Client: How does this 70-residue minibinder sit on its target, the bacterial chaperone DnaK?

Target: MAKIIGIDLGTTNSVVAVMEGSSPKVLINSSGSRLTPSVVGFTDKAERLIGQIARHQQVTNPENTVFSIKRFMGRRHNEVSSEEKTVPYKITGGAEELVKVGVRGKEYTPPEISAMILQDLKKTAEDYLGEKVTNAVITVPGLLQRLAAPGNQGRRQNSRAQGRANYQ

Starting design: MRIVREERGFRVPSPGDPEEVDVDAVRDLLEAYARLDGDWPPGAVIYVVPNPDLDPEERVVRALERVAAQ

Predicted structure:
Amino acid sequence: MAKIIGIDLGTTNSVVAVMEGSSPKVLINSSGSRLTPSVVGFTDKAERLIGQIARHQQVTNPENTVFSIKRFMGRRHNEVSSEEKTVPYKITGGAEELVKVGVRGKEYTPPEISAMILQDLKKTAEDYLGEKVTNAVITVPGLLQRLAAPGNQGRRQNSRAQGRANYQ
Amino acid sequence: MRIVREERGFRVPSPGDPEEVDVDAVRDLLEAYARLDGDWPPGAVIYVVPNPDLDPEERVVRALERVAAQ
């Protein structure tokens, strides 16, 4: 098998691991932690911060710190009116369009925000290995599935969620 | 689910159960990554698995062990 890394893109935290011999090793990021907060910050110099440093600036730069982006994946703006009020960053796009986030005069889609986190994790692994990475396994929360929404591929109560609803 | 990077785009030769993983959402993520100056070279293989209800470190270790054993 060509070299392969493991990436978990979690709702709150993300993790990257590599194979050392036959055993996985969870890597330590540049902040000294195995967990990378799933947070992207945008500075006034149009730079992106990922993870713990982005989360630290949230206190002083809340409108330009994007967290919990997964709550908006695959949803239309008119479907998230209550969630929109719970976050300090701006939700943009027309009422029936898929959600975008507006930060420092630019718009980003939820997949783009998630990809910035993926990029940071992949770089952590490449720096550790000293080489480019060609293969990966990516674990996704079950919450990357579509949410129920009228018309477009927004979420619909899928048969798995409804047939196996567990209140525990 | 197994995704292969081609010269343009991604191919899904083993899509898996659509009720477990949203193929379109994963494709959107990977295409967004390719646009962000990040890249998987052609021929790269990306496995996407739904995670179990475990801690993130346990999830990624288990997933990596599973795929590496193939």
């Amino acid at each position: 098998m060509a070299k392969i890394i493991g990436i978990d893109l979690g709702t709150t935290n993300s993790v990257v691991a590599v194979m050392e011999g036959s055993s996985p090793k969870v890597l330590i990021n540049s902040s000294g932690s195995r967990l990378t907060p799933s947070v992207v910050g945008f500075t006034d110099k149009a730079e992106r911060l990922i993870g713990q440093i982005a989360r630290h600036q949230q206190v002083t730069n809340p409108e330009n710190t994007v967290f919990s982006i997964k709550r908006f994946m695959g949803r239309r703006h008119n479907e998230v009116s209550s969630e929109e009020k719970t976050v300090p960053y701006k939700i943009t796009g027309g009422a029936e369009e898929l959600v975008k986030v507006g930060v420092r005069g630019k718009e980003y889609t939820p997949p783009e925000i998630s990809a910035m986190i993926l990029q940071d994790l992949k770089k952590t692994a490449e720096d550790y290995l000293g080489e480019k990475v060609t293969n990966a396994v990516i674990t996704v929360p079950g919450l990357l599935q579509r949410l129920a929404a009228p018309g477009n591929q927004g979420r619909r109560q899928n048969s798995r969620a409804q047939g196996r609803a567990n209140y525990q | 689910m197994r995704i292969v990077r081609e010269e343009r785009g991604f191919r899904v030769p083993s899509p898996g159960d659509p009720e477990e993983v949203d193929v379109d959402a994963v494709r959107d993520l990977l295409e967004a990554y390719a646009r962000l100056d990040g890249d998987w070279p052609p021929g790269a293989v990306i496995y996407v698995v739904p995670n179990p209800d475990l801690d993130p470190e346990e999830r990624v270790v288990r997933a990596l062990e599973r795929v590496a054993a193939q």

Consultant: All the structures and outcomes we discuss are computed, not measured. The binder's second strand pairs with target Ala136 to Val140 through backbone hydrogen bonds. Its first helix lies along target Pro111 to Lys122, while its second presses Val60 and Leu64 against the target's sheet. This is our initial working design, against which substitutions are judged.

Client: In the first trial, is Tyr47→Asp/Glu57→Val an upgrade?

Consultant: No, it is predicted to be more of a sidegrade. Binder position 47 loses target Ile4 but keeps its strand pairing. Val57 still touches target Val15, giving up target Val26 and the salt bridge to target Arg34.

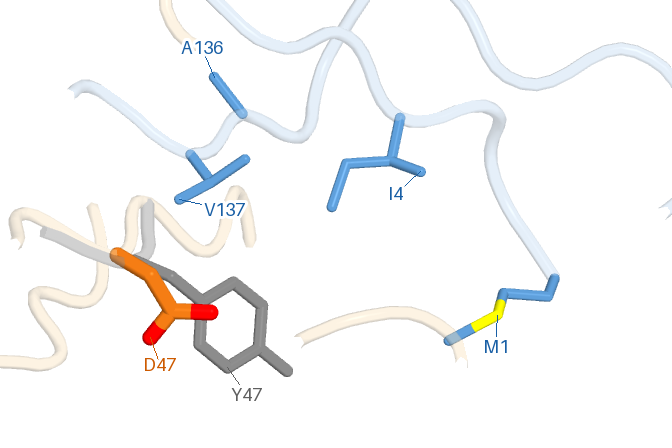
Tyr47→Asp near target Ile4 and Val137, with the old side chain gray, the new orange and target residues blue. These views use one predicted model apiece and draw its polar contacts as dashes; the description keeps to bonds found in a majority of the models.

Client: Is the effect of Val45→Glu on affinity positive, negative, or null?

Consultant: Null, as modelled. Both residues bond to target Asn135 and Ala136 through their backbone, so the side chain probably matters little.

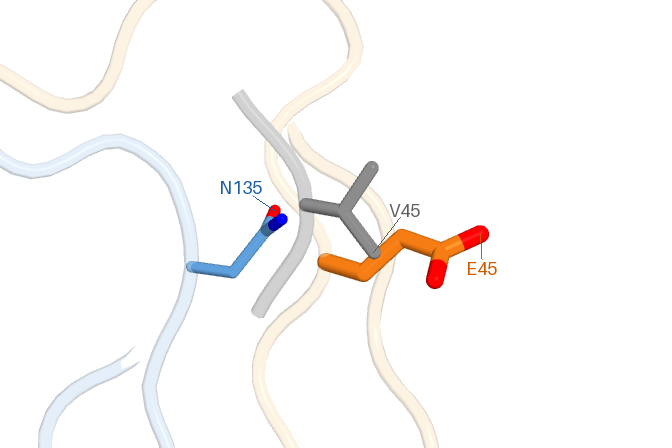
Val45→Glu beside target Asn135.

Client: Does the Glu65→Val/Gln70→Leu variant bind more tightly than the working design?

Consultant: No, just as tightly, by prediction. Val65 still rests on target Pro24, and binder position 70 has no lasting contact either way. Some neighbouring helix contacts lapse without evident cost.

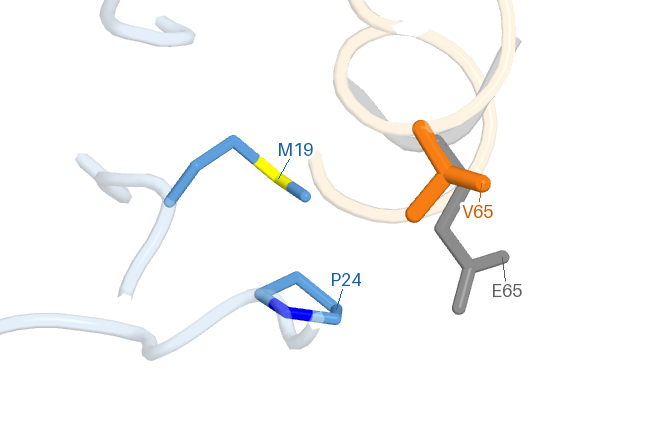
Glu65→Val near target Met19 and Pro24.

Client: Is binding impaired by Leu36→Phe/Val60→Ala?

Consultant: Yes, predicted binding is impaired. Val60 covers target Gly6 to Asp8, Val15 and Ala17, of which the smaller alanine reaches only Val15. Phe36 trades target Ala115 for target Arg48, Tyr108 and Glu112. Lost sheet packing is a plausible cause, but either substitution could be responsible.

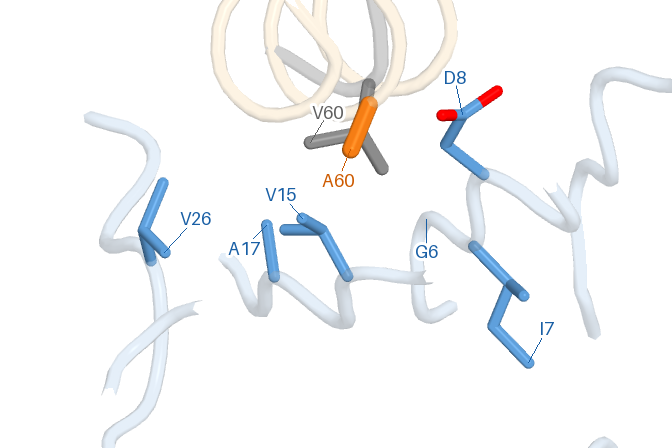
Val60→Ala over target Gly6, Asp8, Val15 and Ala17.

Client: In short, what is the expected effect of Arg59→Thr?

Consultant: It is expected to have no effect on binding. The salt bridge to target Asp8 goes, but threonine settles against target Thr139, perhaps compensating.

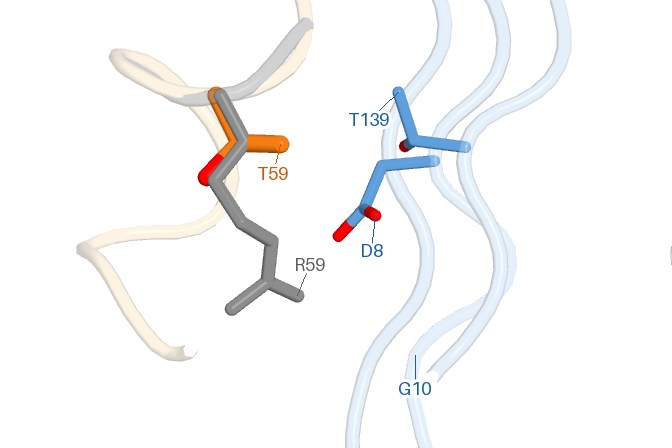
Arg59→Thr near target Asp8 and Thr139.

Client: Is Gly38→Gln an upgrade?

Consultant: No, a computed sidegrade. This loop glycine has no stable target contact, and glutamine only grazes target Lys132.

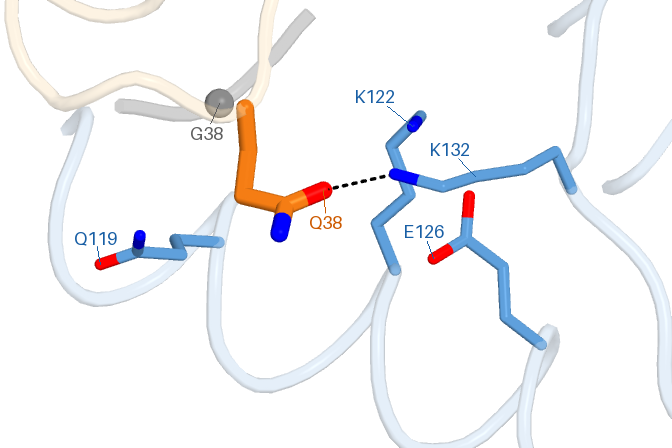
Gly38→Gln near target Lys122 and Lys132.

Client: Is the effect of Glu57→Asp positive, negative, or null?

Consultant: Negative for predicted affinity. Glutamate lies against target Val15 and Val26 and forms a salt bridge with target Arg34, whereas aspartate hardly reaches them. The charge is unchanged, so the shorter side chain may leave it without a partner.

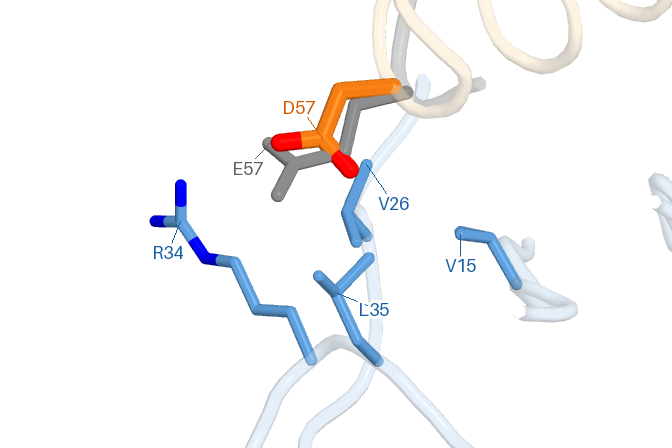
Glu57→Asp near target Val15, Val26 and Arg34.

Client: Does the Arg59→Leu variant bind more tightly?

Consultant: No, less tightly in the prediction. Leucine loses the salt bridge to target Asp8 and merely brushes target Thr139. Threonine tolerates losing that bridge, so the trouble may be a hydrophobic side chain fitting poorly in a polar spot.

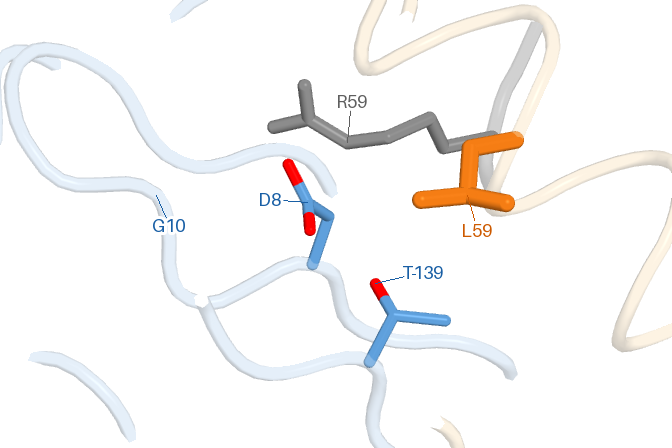
Arg59→Leu near target Asp8 and Thr139.

Client: Is binding impaired by Asn51→His/Ala63→Leu?

Consultant: Yes, impaired, as modelled. His51 gains a hydrogen bond to target Asp8 but loses asparagine's bonds to the backbone of target Val140. Leu63 adds target Thr139, while binder Leu64 loses target Val137. Frayed strand pairing or crowding could be to blame; this trial cannot separate them.

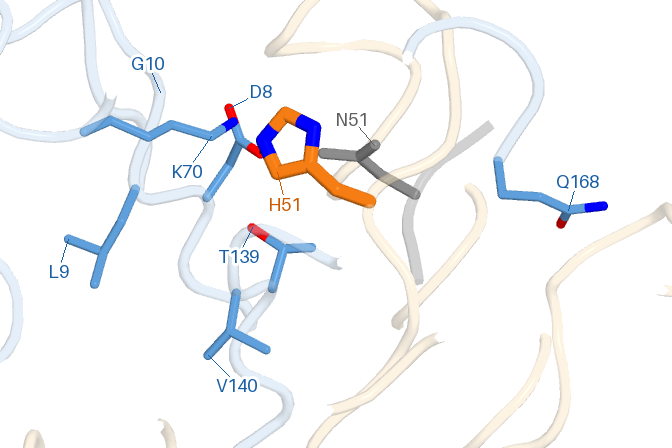
Asn51→His near target Asp8, Thr139 and Val140.

Client: For my report, what should Pro56→His do to binding?

Consultant: No effect is expected. Proline only skims the target, while histidine hydrogen-bonds to target Asp8 and meets target Asn13 and Val15. Binder Val60 loses target Asp8, but the contacts don't clearly explain why the gains bring nothing.

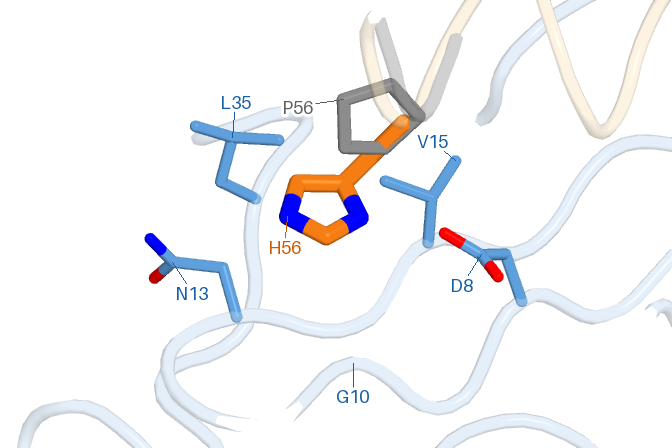
Pro56→His near target Asp8, Asn13 and Val15.

Client: Is Tyr33→Leu an upgrade?

Consultant: No, a predicted sidegrade. Leucine keeps target Ala115 and Leu118 while releasing target Gln119 and Lys122, suggesting that the large ring is dispensable.

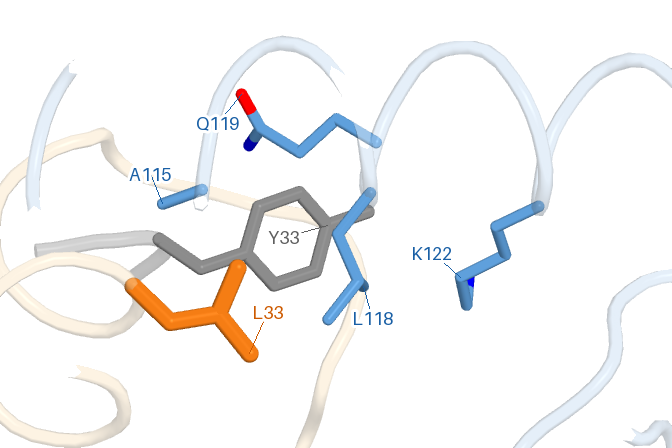
Tyr33→Leu beside target Ala115, Leu118, Gln119 and Lys122.

Client: Is the effect of Asn51→Gln on affinity positive, negative, or null?

Consultant: Positive, by prediction, so it enters the working design. Asparagine engages only target Val140. Glutamine keeps that backbone pairing, hydrogen-bonds to target Asp8 and the backbones of target Leu9 and Thr139, and touches target Pro141. Its extra methylene seems to let the amide bridge neighbouring target strands.

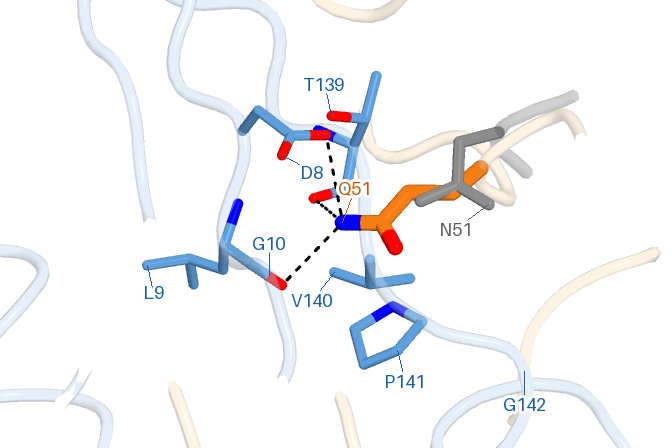
Asn51→Gln among target Asp8, Leu9, Thr139 and Val140.

Client: Does the Tyr47→Leu/Pro50→Leu variant bind more tightly than that design?

Consultant: No, less tightly, as computed. Binder position 47 loses its backbone bonds to target Ala136 and Ile138, position 50 moves from target Gln145 to Thr139, and the binder shifts. Binder Ile46 now pairs with target Ala136, suggesting a slipped strand, though neither substitution can be singled out.

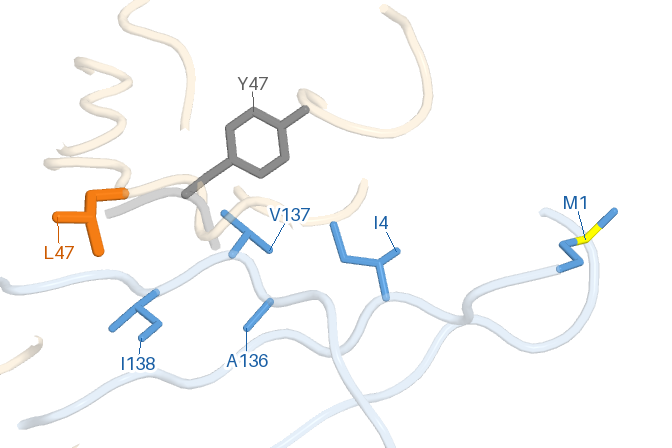
Tyr47→Leu near target Ala136, Val137 and Ile138.

Client: Is binding impaired by Tyr33→His/Glu65→Ala?

Consultant: Not at all; predicted binding is enhanced, and both are carried forward. His33 retains target Leu118, Gln119 and Lys122, and Ala65 retains target Pro24. Elsewhere, binder Val45 gains a backbone bond to target Thr134, and binder Val60 and Ala68 regain target Asp8 and Met19, respectively. The pair may help the binder seat itself, but their separate contributions are unknown.

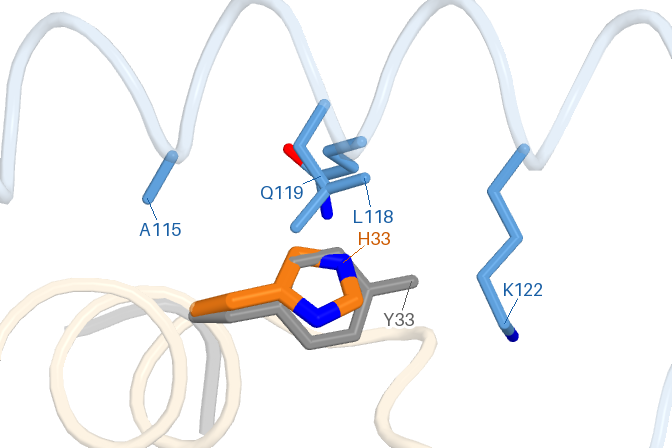
Tyr33→His beside target Leu118, Gln119 and Lys122.

Client: Briefly, what is expected of Leu29→Ile?

Consultant: No effect on binding is expected. Isoleucine keeps target Ser114 and Ala115 and exchanges target Leu118 for Met73 and Pro111. Either hydrophobic shape apparently serves.

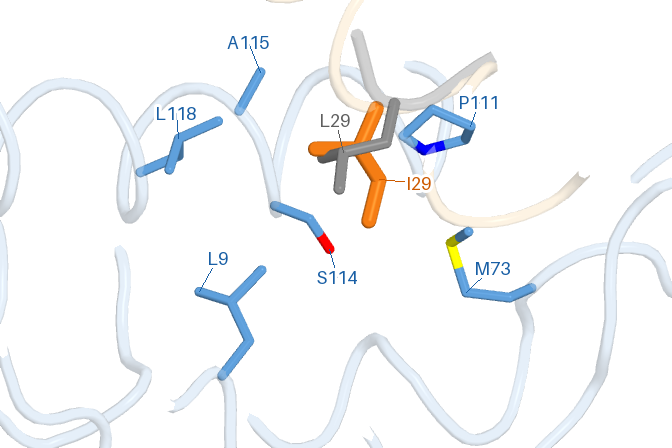
Leu29→Ile near target Met73, Pro111, Ala115 and Leu118.

Client: Is Asp39→Leu/Arg59→Tyr an upgrade?

Consultant: No, a large predicted downgrade. Leu39 keeps the backbone bond to target Lys122 and adds target Gln119. Tyr59 leans on target Thr139, abandoning the salt bridge to target Asp8, while binder Gln51 and Val45 lose their bonds to target Leu9 and Thr134. A bulky ring might disturb that polar site, but the loop substitution could also contribute.

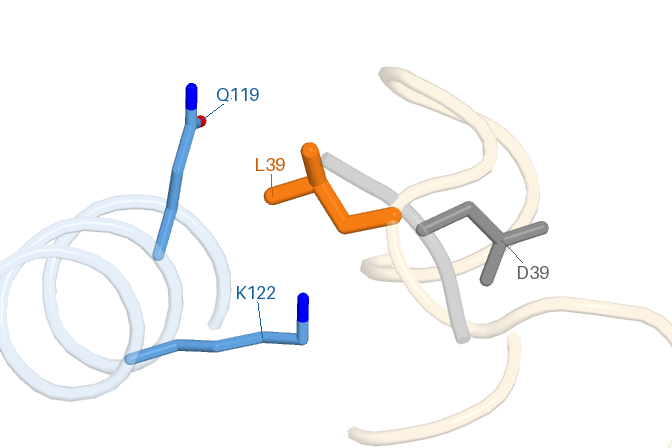
Asp39→Leu near target Gln119 and Lys122.

Client: Is the effect of Ser14→Asp positive, negative, or null?

Consultant: Positive for modelled affinity, and it joins the working design. Neither residue makes a lasting target contact, so the contacts don't explain the gain.

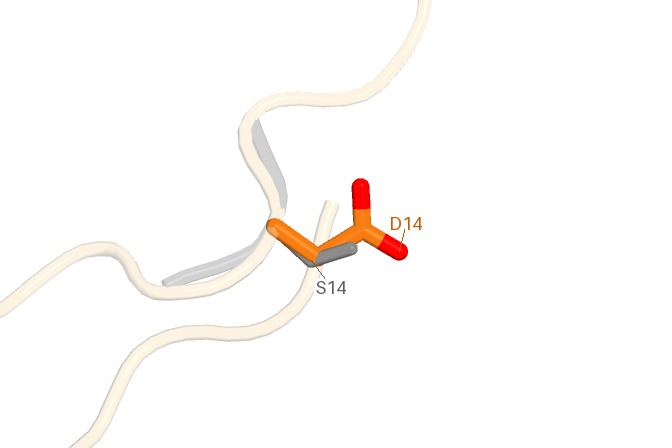
Ser14→Asp, with no target residue close enough to draw.

Client: Does the Ala32→Ile variant bind more tightly?

Consultant: No, it is predicted to bind less tightly. Both residues touch target Pro111 and Glu112, but with isoleucine, binder Asp28 loses that proline and binder Arg35 loses its salt bridge to that glutamate. The branched side chain may wedge the helices apart.

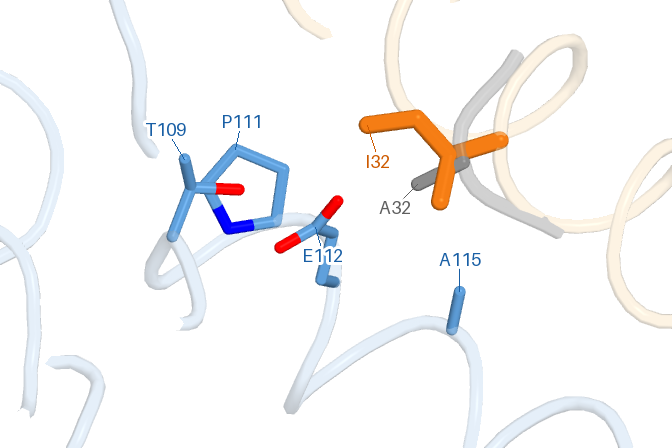
Ala32→Ile against target Pro111 and Glu112.

Client: Is binding impaired by Trp40→Ser/Leu64→Phe?

Consultant: Yes, impaired in the prediction. Tryptophan rests on target Lys122 and Ala136, whereas serine scarcely reaches the lysine. Phe64 keeps all of leucine's partners, though binder Glu57 and Ala65 lose packing. Losing the tryptophan ring, crowding the sheet, or both could explain it.

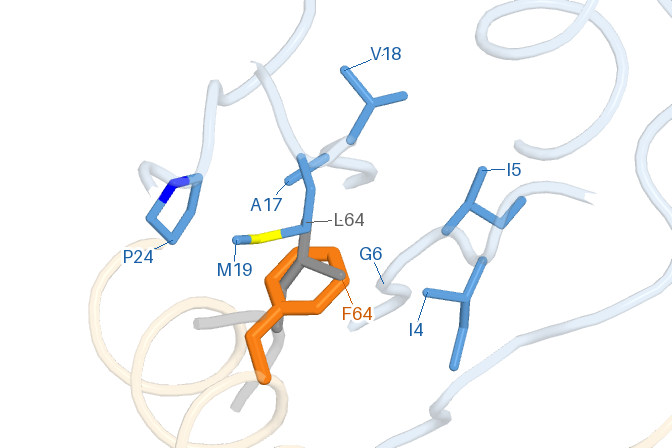
Leu64→Phe over target Ile4, Gly6, Ala17 and Met19.

Client: Which design comes out best?

Consultant: The one carrying Ser14→Asp/Tyr33→His/Asn51→Gln/Glu65→Ala. It is predicted to bind far better than the start, with a confidently modelled interface.

Final design: MRIVREERGFRVPDPGDPEEVDVDAVRDLLEAHARLDGDWPPGAVIYVVPQPDLDPEERVVRALARVAAQ

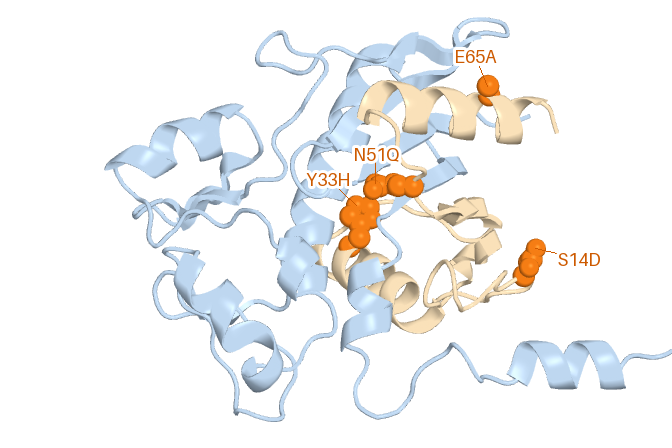
The final complex, with the target pale blue, the binder pale orange and the substituted side chains as orange spheres.

Client: What does this target want from a binder?

Consultant: The predictions favor a strand paired with target Thr134 to Val140 through the backbones of binder Val45, Tyr47 and Val49, followed by glutamine at 51, long enough to reach target Asp8 and Leu9. They favor hydrophobic packing on either side: binder Val60 and Leu64 on the sheet, leucine or isoleucine at 29 and Leu36 on the helix, and Trp40 alongside. Binder position 32 does better small, 59 with arginine or threonine, and 57 with glutamate rather than aspartate. Binder Asp14 and the His33/Ala65 pair are also favored, for less certain reasons.

The predictions argue against disturbing the strand pairing, adding bulk at 32 or placing large hydrophobic groups at 59. Shrinking binder Val60 or Trp40 also looks risky, although that evidence comes only from paired substitutions.